How does a small protein cover an oily patch without stranding the polar groups around it? That is the problem at this site on a Radical SAM-linked protein from Synergistales, where aromatic and aliphatic side chains lie beside charged ones. All structures and binding effects here are computed, and it would take experiments to confirm them.

Target sequence: MIVRILYEKLGPVCFVPHVEMPTLFSRSMRRAGIRQTFTEGMSPHPKISLGPPLPVGVFSLCELADLWLDEEDPSCMDRLNDYLPEGLRVKRACRADGRSLSKSCDGAQYLLCFKVNEMSKAAAGILSSRVEKIGPSSVGKCLDVIMLKPYEASPAMFVKLLSSEGVISSWGDIRIVRTKLGRWDGHEVISLL

Starting minibinder: MSFMEEYRKRVISFFEEALKIYAGNPKYAKAIRKILEALRKGDWEKVFEILMNSDGYEAAQKALKELRKNKPEFRKFSLE

Structure prediction before any mutation:
């Protein structure tokens, strides 16, 4: 069975690199008694497909992964949460529909939060020609941003561009939260779960 | 043992080896010692802040190339 999960990555676990996530999940699944399907070959490993890369230091409410399991029901993911580190939590789980994450996920939404309104206004001006949509968030000093093709377009670009334009000095001047991942329908990002 | 505690120990081990390589480079050694101090306290935000400045990042990337070549335990190690 292929289980697709939607999970949060918040708190200290945000400093664990994206490439470490398969190992993290596999160890937690072992402790939870959840059986994984392994790849064939001389060095078998658990079969896991991750969503778009998330840079170290970026928070997310909406990470995606496909897990190949020797289980009959996605509800086994409820047990997994008891064995995940603080800040990492599976919010939803379902059987995958057979279409890969890389083909299904072509839009991402981010919240960019700044120390002061002047920074957010300057950032909006710089980013407006570089992203699909941008506008002020209902949360003060923040911007809602839609950027397409998240497998190719990293949110680290926000820091790189805004630093080079002098809007921020470093990663410490901005908080980035990925708030949605899924299919871009021409108007909004539609969650895959 | 939690994943986060084991991961912290792995990152400490990486920077301890990096310090041995770059003890003779004052700017790299200074950045590495600050990173280790923050790691030993469990202050991941401070680790990230130091790492993302040019001295910390540069030192880490050079150490990673050297340690992947010479130490099997770091062959697949990543900081990104």
């Amino acid at each position: 069975m292929i289980v697709r999960i939607l999970y949060e990555k918040l708190g200290p676990v945000c400093f664990v690199p994206h490439v470490e996530m398969p190992t993290l999940f596999s160890r937690s699944m072992r402790r939870a008694g959840i059986r994984q399907t392994f790849t064939e070959g001389m060095s078998p490993h658990p079969k896991i497909s991750l969503g778009p890369p998330l840079p170290v230091g970026v928070f997310s409410l909406c990470e995606l992964a496909d897990l190949w399991l020797d289980e009959e029901d996605p509800s086994c993911m409820d047990r997994l949460n008891d064995y995940l580190p603080e800040g990492l939590r599976v919010k939803r789980a379902c059987r995958a529909d057979g279409r890969s994450l890389s083909k299904s996920c072509d839009g991402a939404q981010y919240l960019l939060c700044f120390k002061v309104n002047e920074m957010s206004k300057a950032a909006a001006g710089i980013l407006s020609s570089r992203v699909e949509k941008i506008g002020p968030s209902s949360v003060g000093k923040c911007l809602d941003v839609i950027m397409l093709k998240p497998y190719e377009a990293s949110p680290a670009m926000f820091v790189k561009l805004l630093s080079s334009e002098g809007v921020i000095s470093s990663w410490g001047d901005i908080r980035i939260v990925r708030t949605k991942l899924g299919r871009w329908d021409g108007h909004e990002v539609i969650s895959l779960l | 043992m939690s994943f986060m505690e084991e991961y912290r120990k792995r990152v400490i081990s990486f920077f301890e080896e990096a310090l041995k390589i770059y003890a003779g480079n004052p700017k790299y050694a200074k950045a590495i010692r600050k990173i280790l101090e923050a790691l030993r306290k469990g202050d991941w935000e401070k680790v990230f802040e130091i790492l993302m400045n040019s001295d910390g990042y540069e030192a880490a990337q050079k150490a990673l190339k050297e340690l992947r070549k010479n130490k099997p335990e770091f062959r697949k190690f990543s900081l990104e």

On the binder's first helix, F3, M4 and Y7 gather around target V16, while E6 and R10 form salt bridges with target R27 and E20, respectively. On its third helix, W44, E45 and F48 meet target F15, and F48 and M52 lean on target W171. Each mutant is made from the incumbent, the best design so far, and compared with it. Mutations always refer to the binder.

What does F77L do in the binder's tail loop?

This mutant is expected to be a much weaker binder. F77 has no stable contact with the target, and leucine only grazes target E20. A few contacts appear elsewhere, including binder S78 with target P17, so the contacts do not explain the loss.

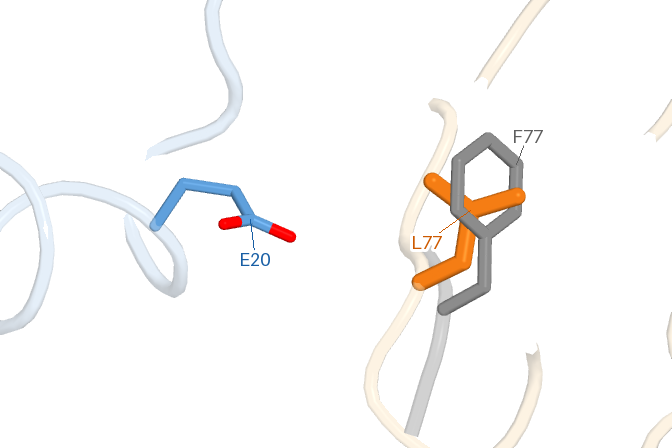
F77L beside target E20, with the old side chain gray, the new one orange and target residues blue. Here and below, any dashes link polar atoms that lie close in one sampled model; some don't hold up in repeat predictions, and the text doesn't count them.

What happens with M4Q and E6K together in the first helix?

Binding becomes far less likely, by the model, and the binder sits differently. M4 nestles among target P12, V13, V16 and P85, whereas glutamine hydrogen-bonds to the backbone of target L84. E6K reverses a charge and loses the salt bridge to target R27. Either lost packing or lost charge pairing could be responsible.

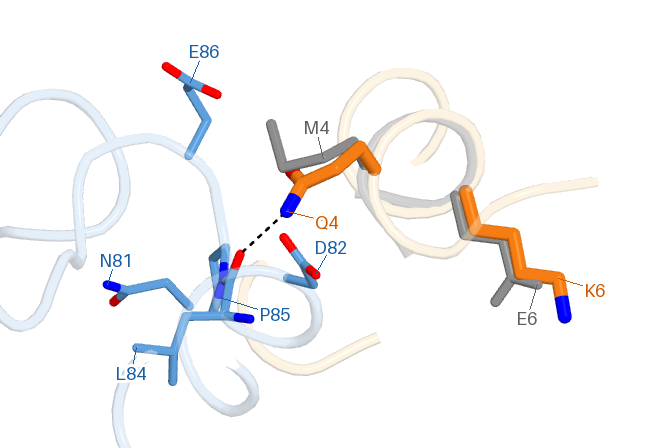
M4Q and E6K, with the old binder laid onto the new pose, and target N81, D82, L84, P85 and E86.

How does L79V fare in the tail?

It is expected to give a much weaker binder. Leucine brushes target P17 and V56, and the shorter valine reaches only V56. So small a change in contact hardly accounts for the result.

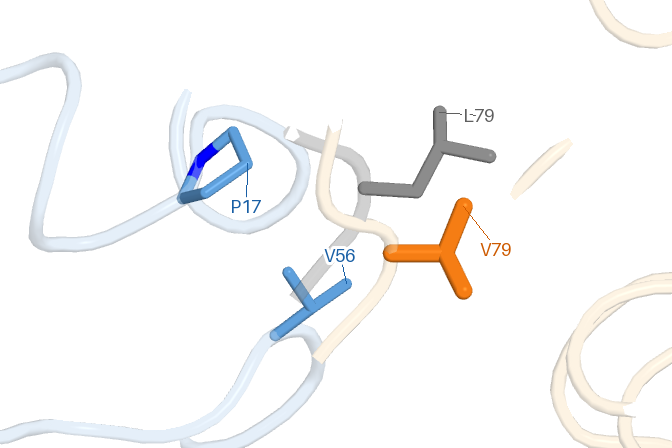
L79V with target P17 and V56.

And a larger side chain there, L79Y?

By the model, this mutant is also far less likely to bind. Tyrosine keeps the same light contacts with target P17 and V56. Since both smaller and larger replacements suffer, leucine's particular shape may help the tail settle.

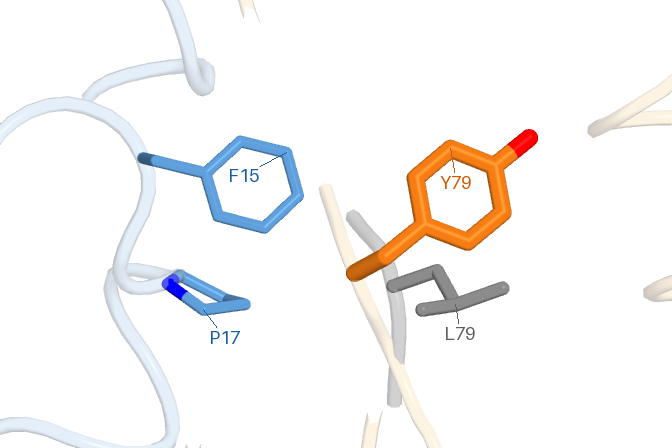
L79Y with target F15 and P17.

What comes of F48H in the third helix?

The mutant is expected to be a stronger binder and replaces the starting design as incumbent. Phenylalanine lies against target F15, V56, G57 and W171. Histidine keeps all but G57 and adds a hydrogen bond to the backbone of target V56. A compact ring that can both pack and pair with a polar group plausibly suits this spot. Elsewhere, binder F3 gains target R27 and binder M4 loses target P85.

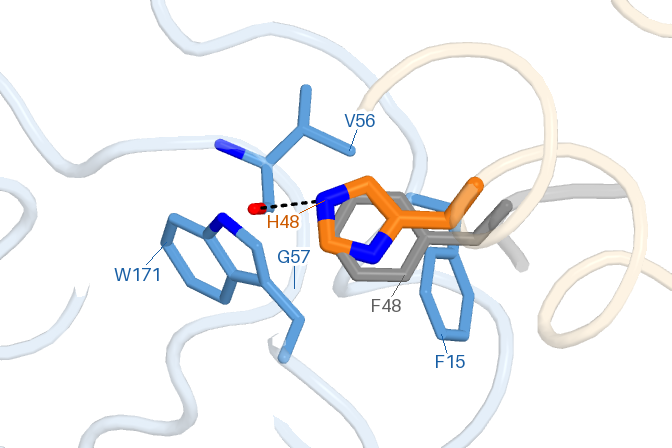
F48H with target F15, V56, G57 and W171.

With H48 in place, what does L79V do?

It again makes binding far less likely, by the model. Valine gives up the same faint contact with target P17, and the incumbent keeps its leucine.

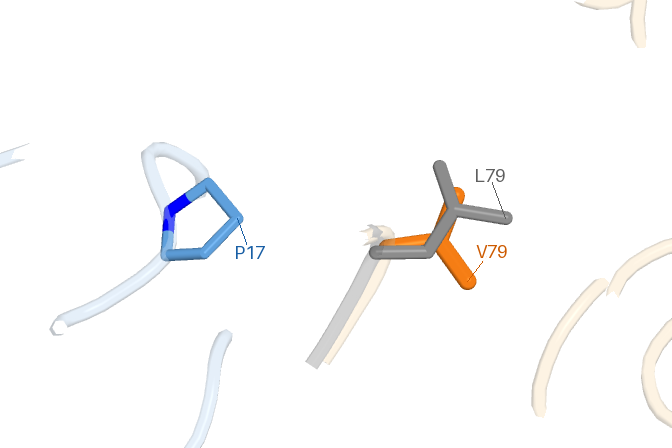
L79V with target P17.

What about E80N at the tip of the tail?

Binding is expected to be about as strong as before, so the mutation is not kept. Glutamate skims target P17, H18 and V56, and asparagine skims only P17 and V56. This side chain's negative charge appears to contribute little.

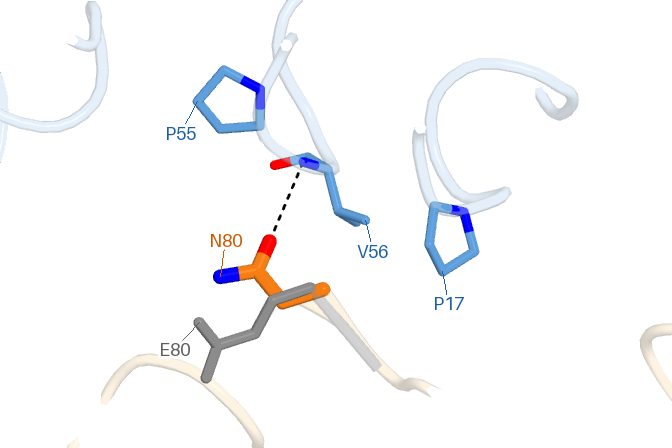
E80N with target P17, P55 and V56.

How does the third helix take M52V?

By the model, the mutant is about as likely to bind, and the incumbent stands. Both methionine and valine rest against target W171, suggesting that a smaller hydrophobic side chain can serve that ring.

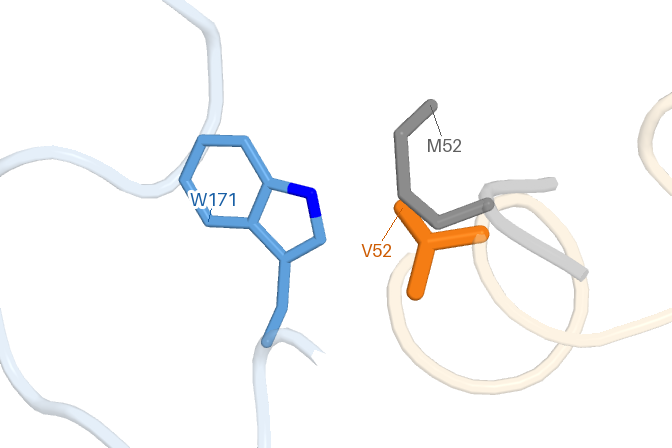
M52V with target W171.

What follows from pairing H48Y with E80F?

A much weaker binder is expected, and the pair is dropped. Y48 lies against target F15, G57 and W171 but loses histidine's packing and hydrogen bond with target V56. F80 only brushes target P17 and V56. The bulkier ring at binder position 48 is a reasonable suspect, though the two effects are not separated.

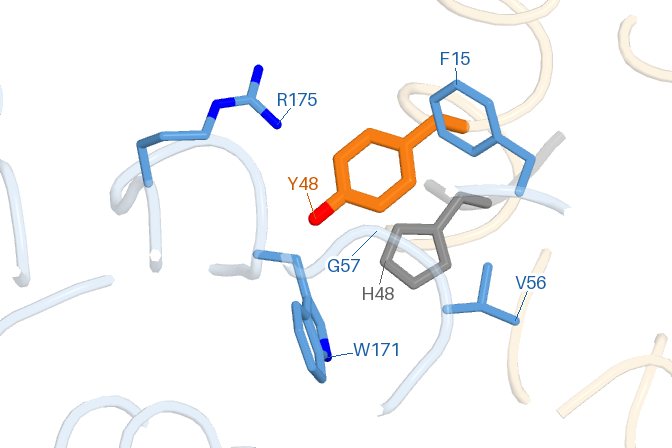
H48Y with target F15, V56, G57, W171 and R175.

And from pairing V47A with E80F?

This mutant is more likely to bind, by the model, and both mutations join the incumbent. Where E80 made only glancing contacts, F80 now settles against target F15 and V56, plausibly covering more oily surface. Position 47, in the binder's third helix, has no stable target contact as either valine or alanine here. Binder E49 and S78 gain hydrogen bonds to target S170 and E20, respectively, while binder Y7 leaves E20. Alanine may make room for a rearrangement, but the credit belongs to the pair.

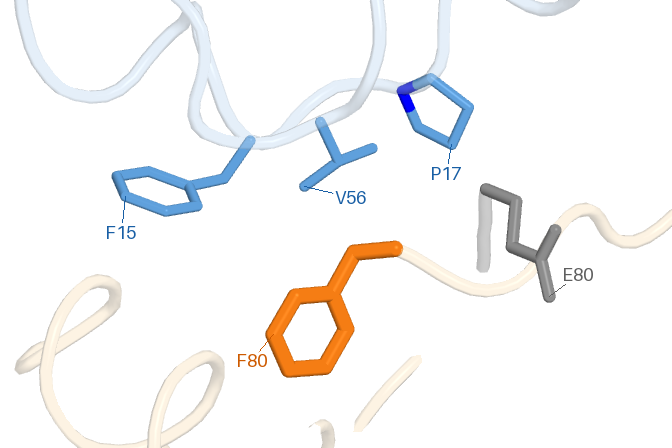
E80F, with the old binder laid onto the new pose, and target F15, P17 and V56.

What do H48Y and G56N do to this incumbent?

They are expected to make it a weaker binder, and neither is kept. H48 and Y48 both contact target F15, V56 and W171, and in this comparison only tyrosine hydrogen-bonds to the V56 backbone, so that bond alone does not decide the outcome. Binder position 56, in the fourth helix, holds no steady contact before or after. The hydrogen bonds from binder E49 and S78 disappear, which may contribute.

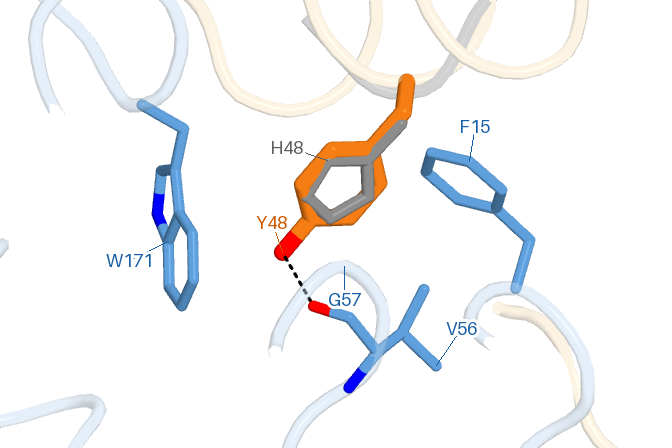
H48Y with target F15, V56, G57 and W171.

What is the effect of two loop mutations, N53Q and K71F?

Binding becomes more likely, by the model, and this mutant takes over as incumbent. Neither original residue has a lasting target contact; Q53 just reaches target S170, and F71 has none. The effect may be indirect. Binder F3, M4 and Y7 gain contacts with target E20, P85 and F15, respectively. Meanwhile binder M4 loses target P12, and binder E45 loses target F15 and its salt bridge to target R175. Neither mutation can be credited alone.

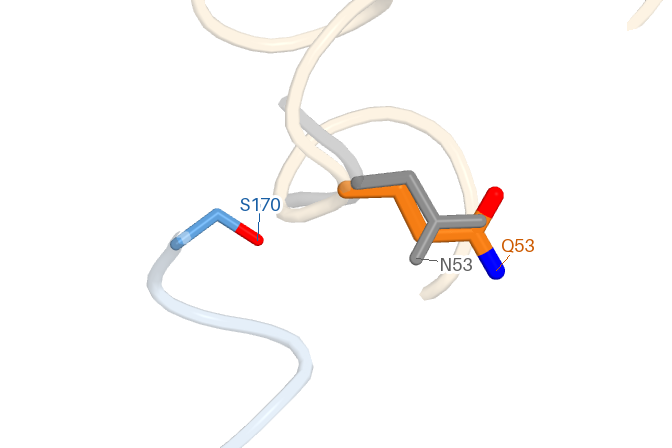
N53Q, with the old binder laid onto the new pose, and target S170.

How does L79V behave in this setting?

Once more, a much weaker binder is expected. Here leucine rests on target F15, whereas valine merely grazes target V56. Binder Y7 and V11 also lose F15, although binder E45 regains it. L79 may help hold a hydrophobic cluster around that ring, but this would not explain its importance in the earlier designs.

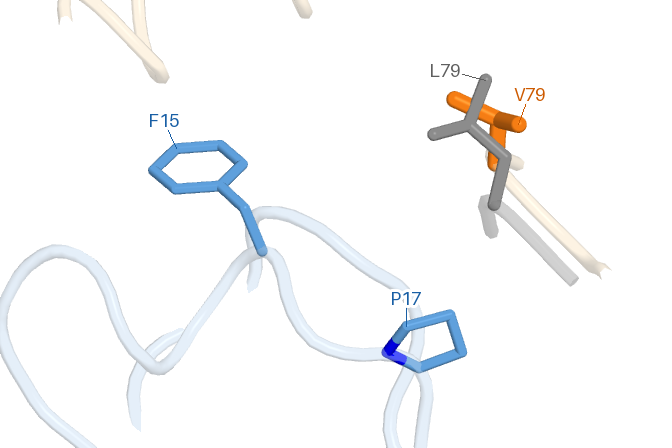
L79V with target F15 and P17.

What if F3N and H48S are made together?

By the model, the mutant is far less likely to bind, and it cannot be placed reliably on the target. In the incumbent, F3 lies across target V16, E20, T23 and L24, while H48 meets target C14 and F15 and hydrogen-bonds to the V56 backbone. Exchanging both rings for small polar groups probably removes support from two helices at once.

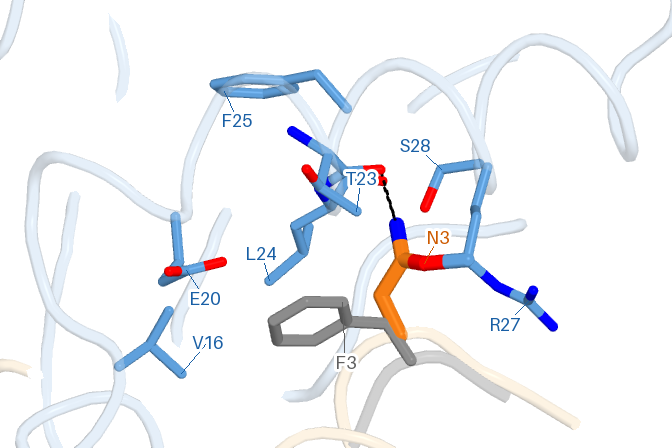
F3N with target V16, E20, T23, L24, F25, R27 and S28.

What does Y57R change in the fourth helix?

The mutant is expected to bind about as well, leaving the incumbent in place. Arginine preserves tyrosine's contact with target W171 and adds a hydrogen bond to the backbone of target V56. Binder M52 and S54 gain hydrogen bonds too, but binder H48 loses its own and binder Y7 leaves target F15. Gains and losses seem to cancel.

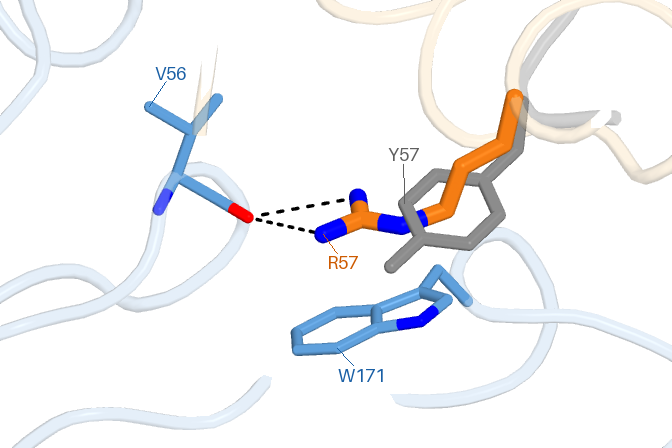
Y57R with target V56 and W171.

Which design comes out ahead?

The one carrying V47A, F48H, N53Q, K71F and E80F. It is expected to be a much stronger binder than the starting design, and its interface is predicted with confidence.

Final sequence: MSFMEEYRKRVISFFEEALKIYAGNPKYAKAIRKILEALRKGDWEKAHEILMQSDGYEAAQKALKELRKNFPEFRKFSLF

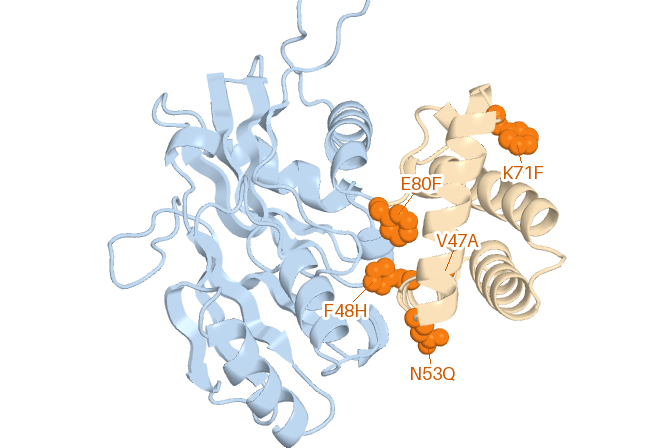
The final complex, with the target pale blue, the binder pale orange and side chains that differ from the start as orange spheres.

What does this target want from a binder?

The predictions favor a largely hydrophobic enclosure for target F15, supplied by binder Y7, V11, W44, A47, H48, L51 and L79. Along the first helix, they favor keeping nonpolar F3 and M4, with acidic E6 and basic R10 facing target R27 and E20. Binder position 48 does best with histidine, a small ring able to hydrogen-bond, and position 79 with leucine. Target W171 is more tolerant, accepting methionine or valine at binder position 52 and tyrosine or arginine at 57. V47A with E80F, and N53Q with K71F, are supported only as pairs.

The predictions argue against F77L, against valine or tyrosine at binder position 79, and against the pairs M4Q with E6K and F3N with H48S. Both mutants containing H48Y also lose ground. The tail deserves particular care, since residues with little visible contact can still matter greatly to predicted binding.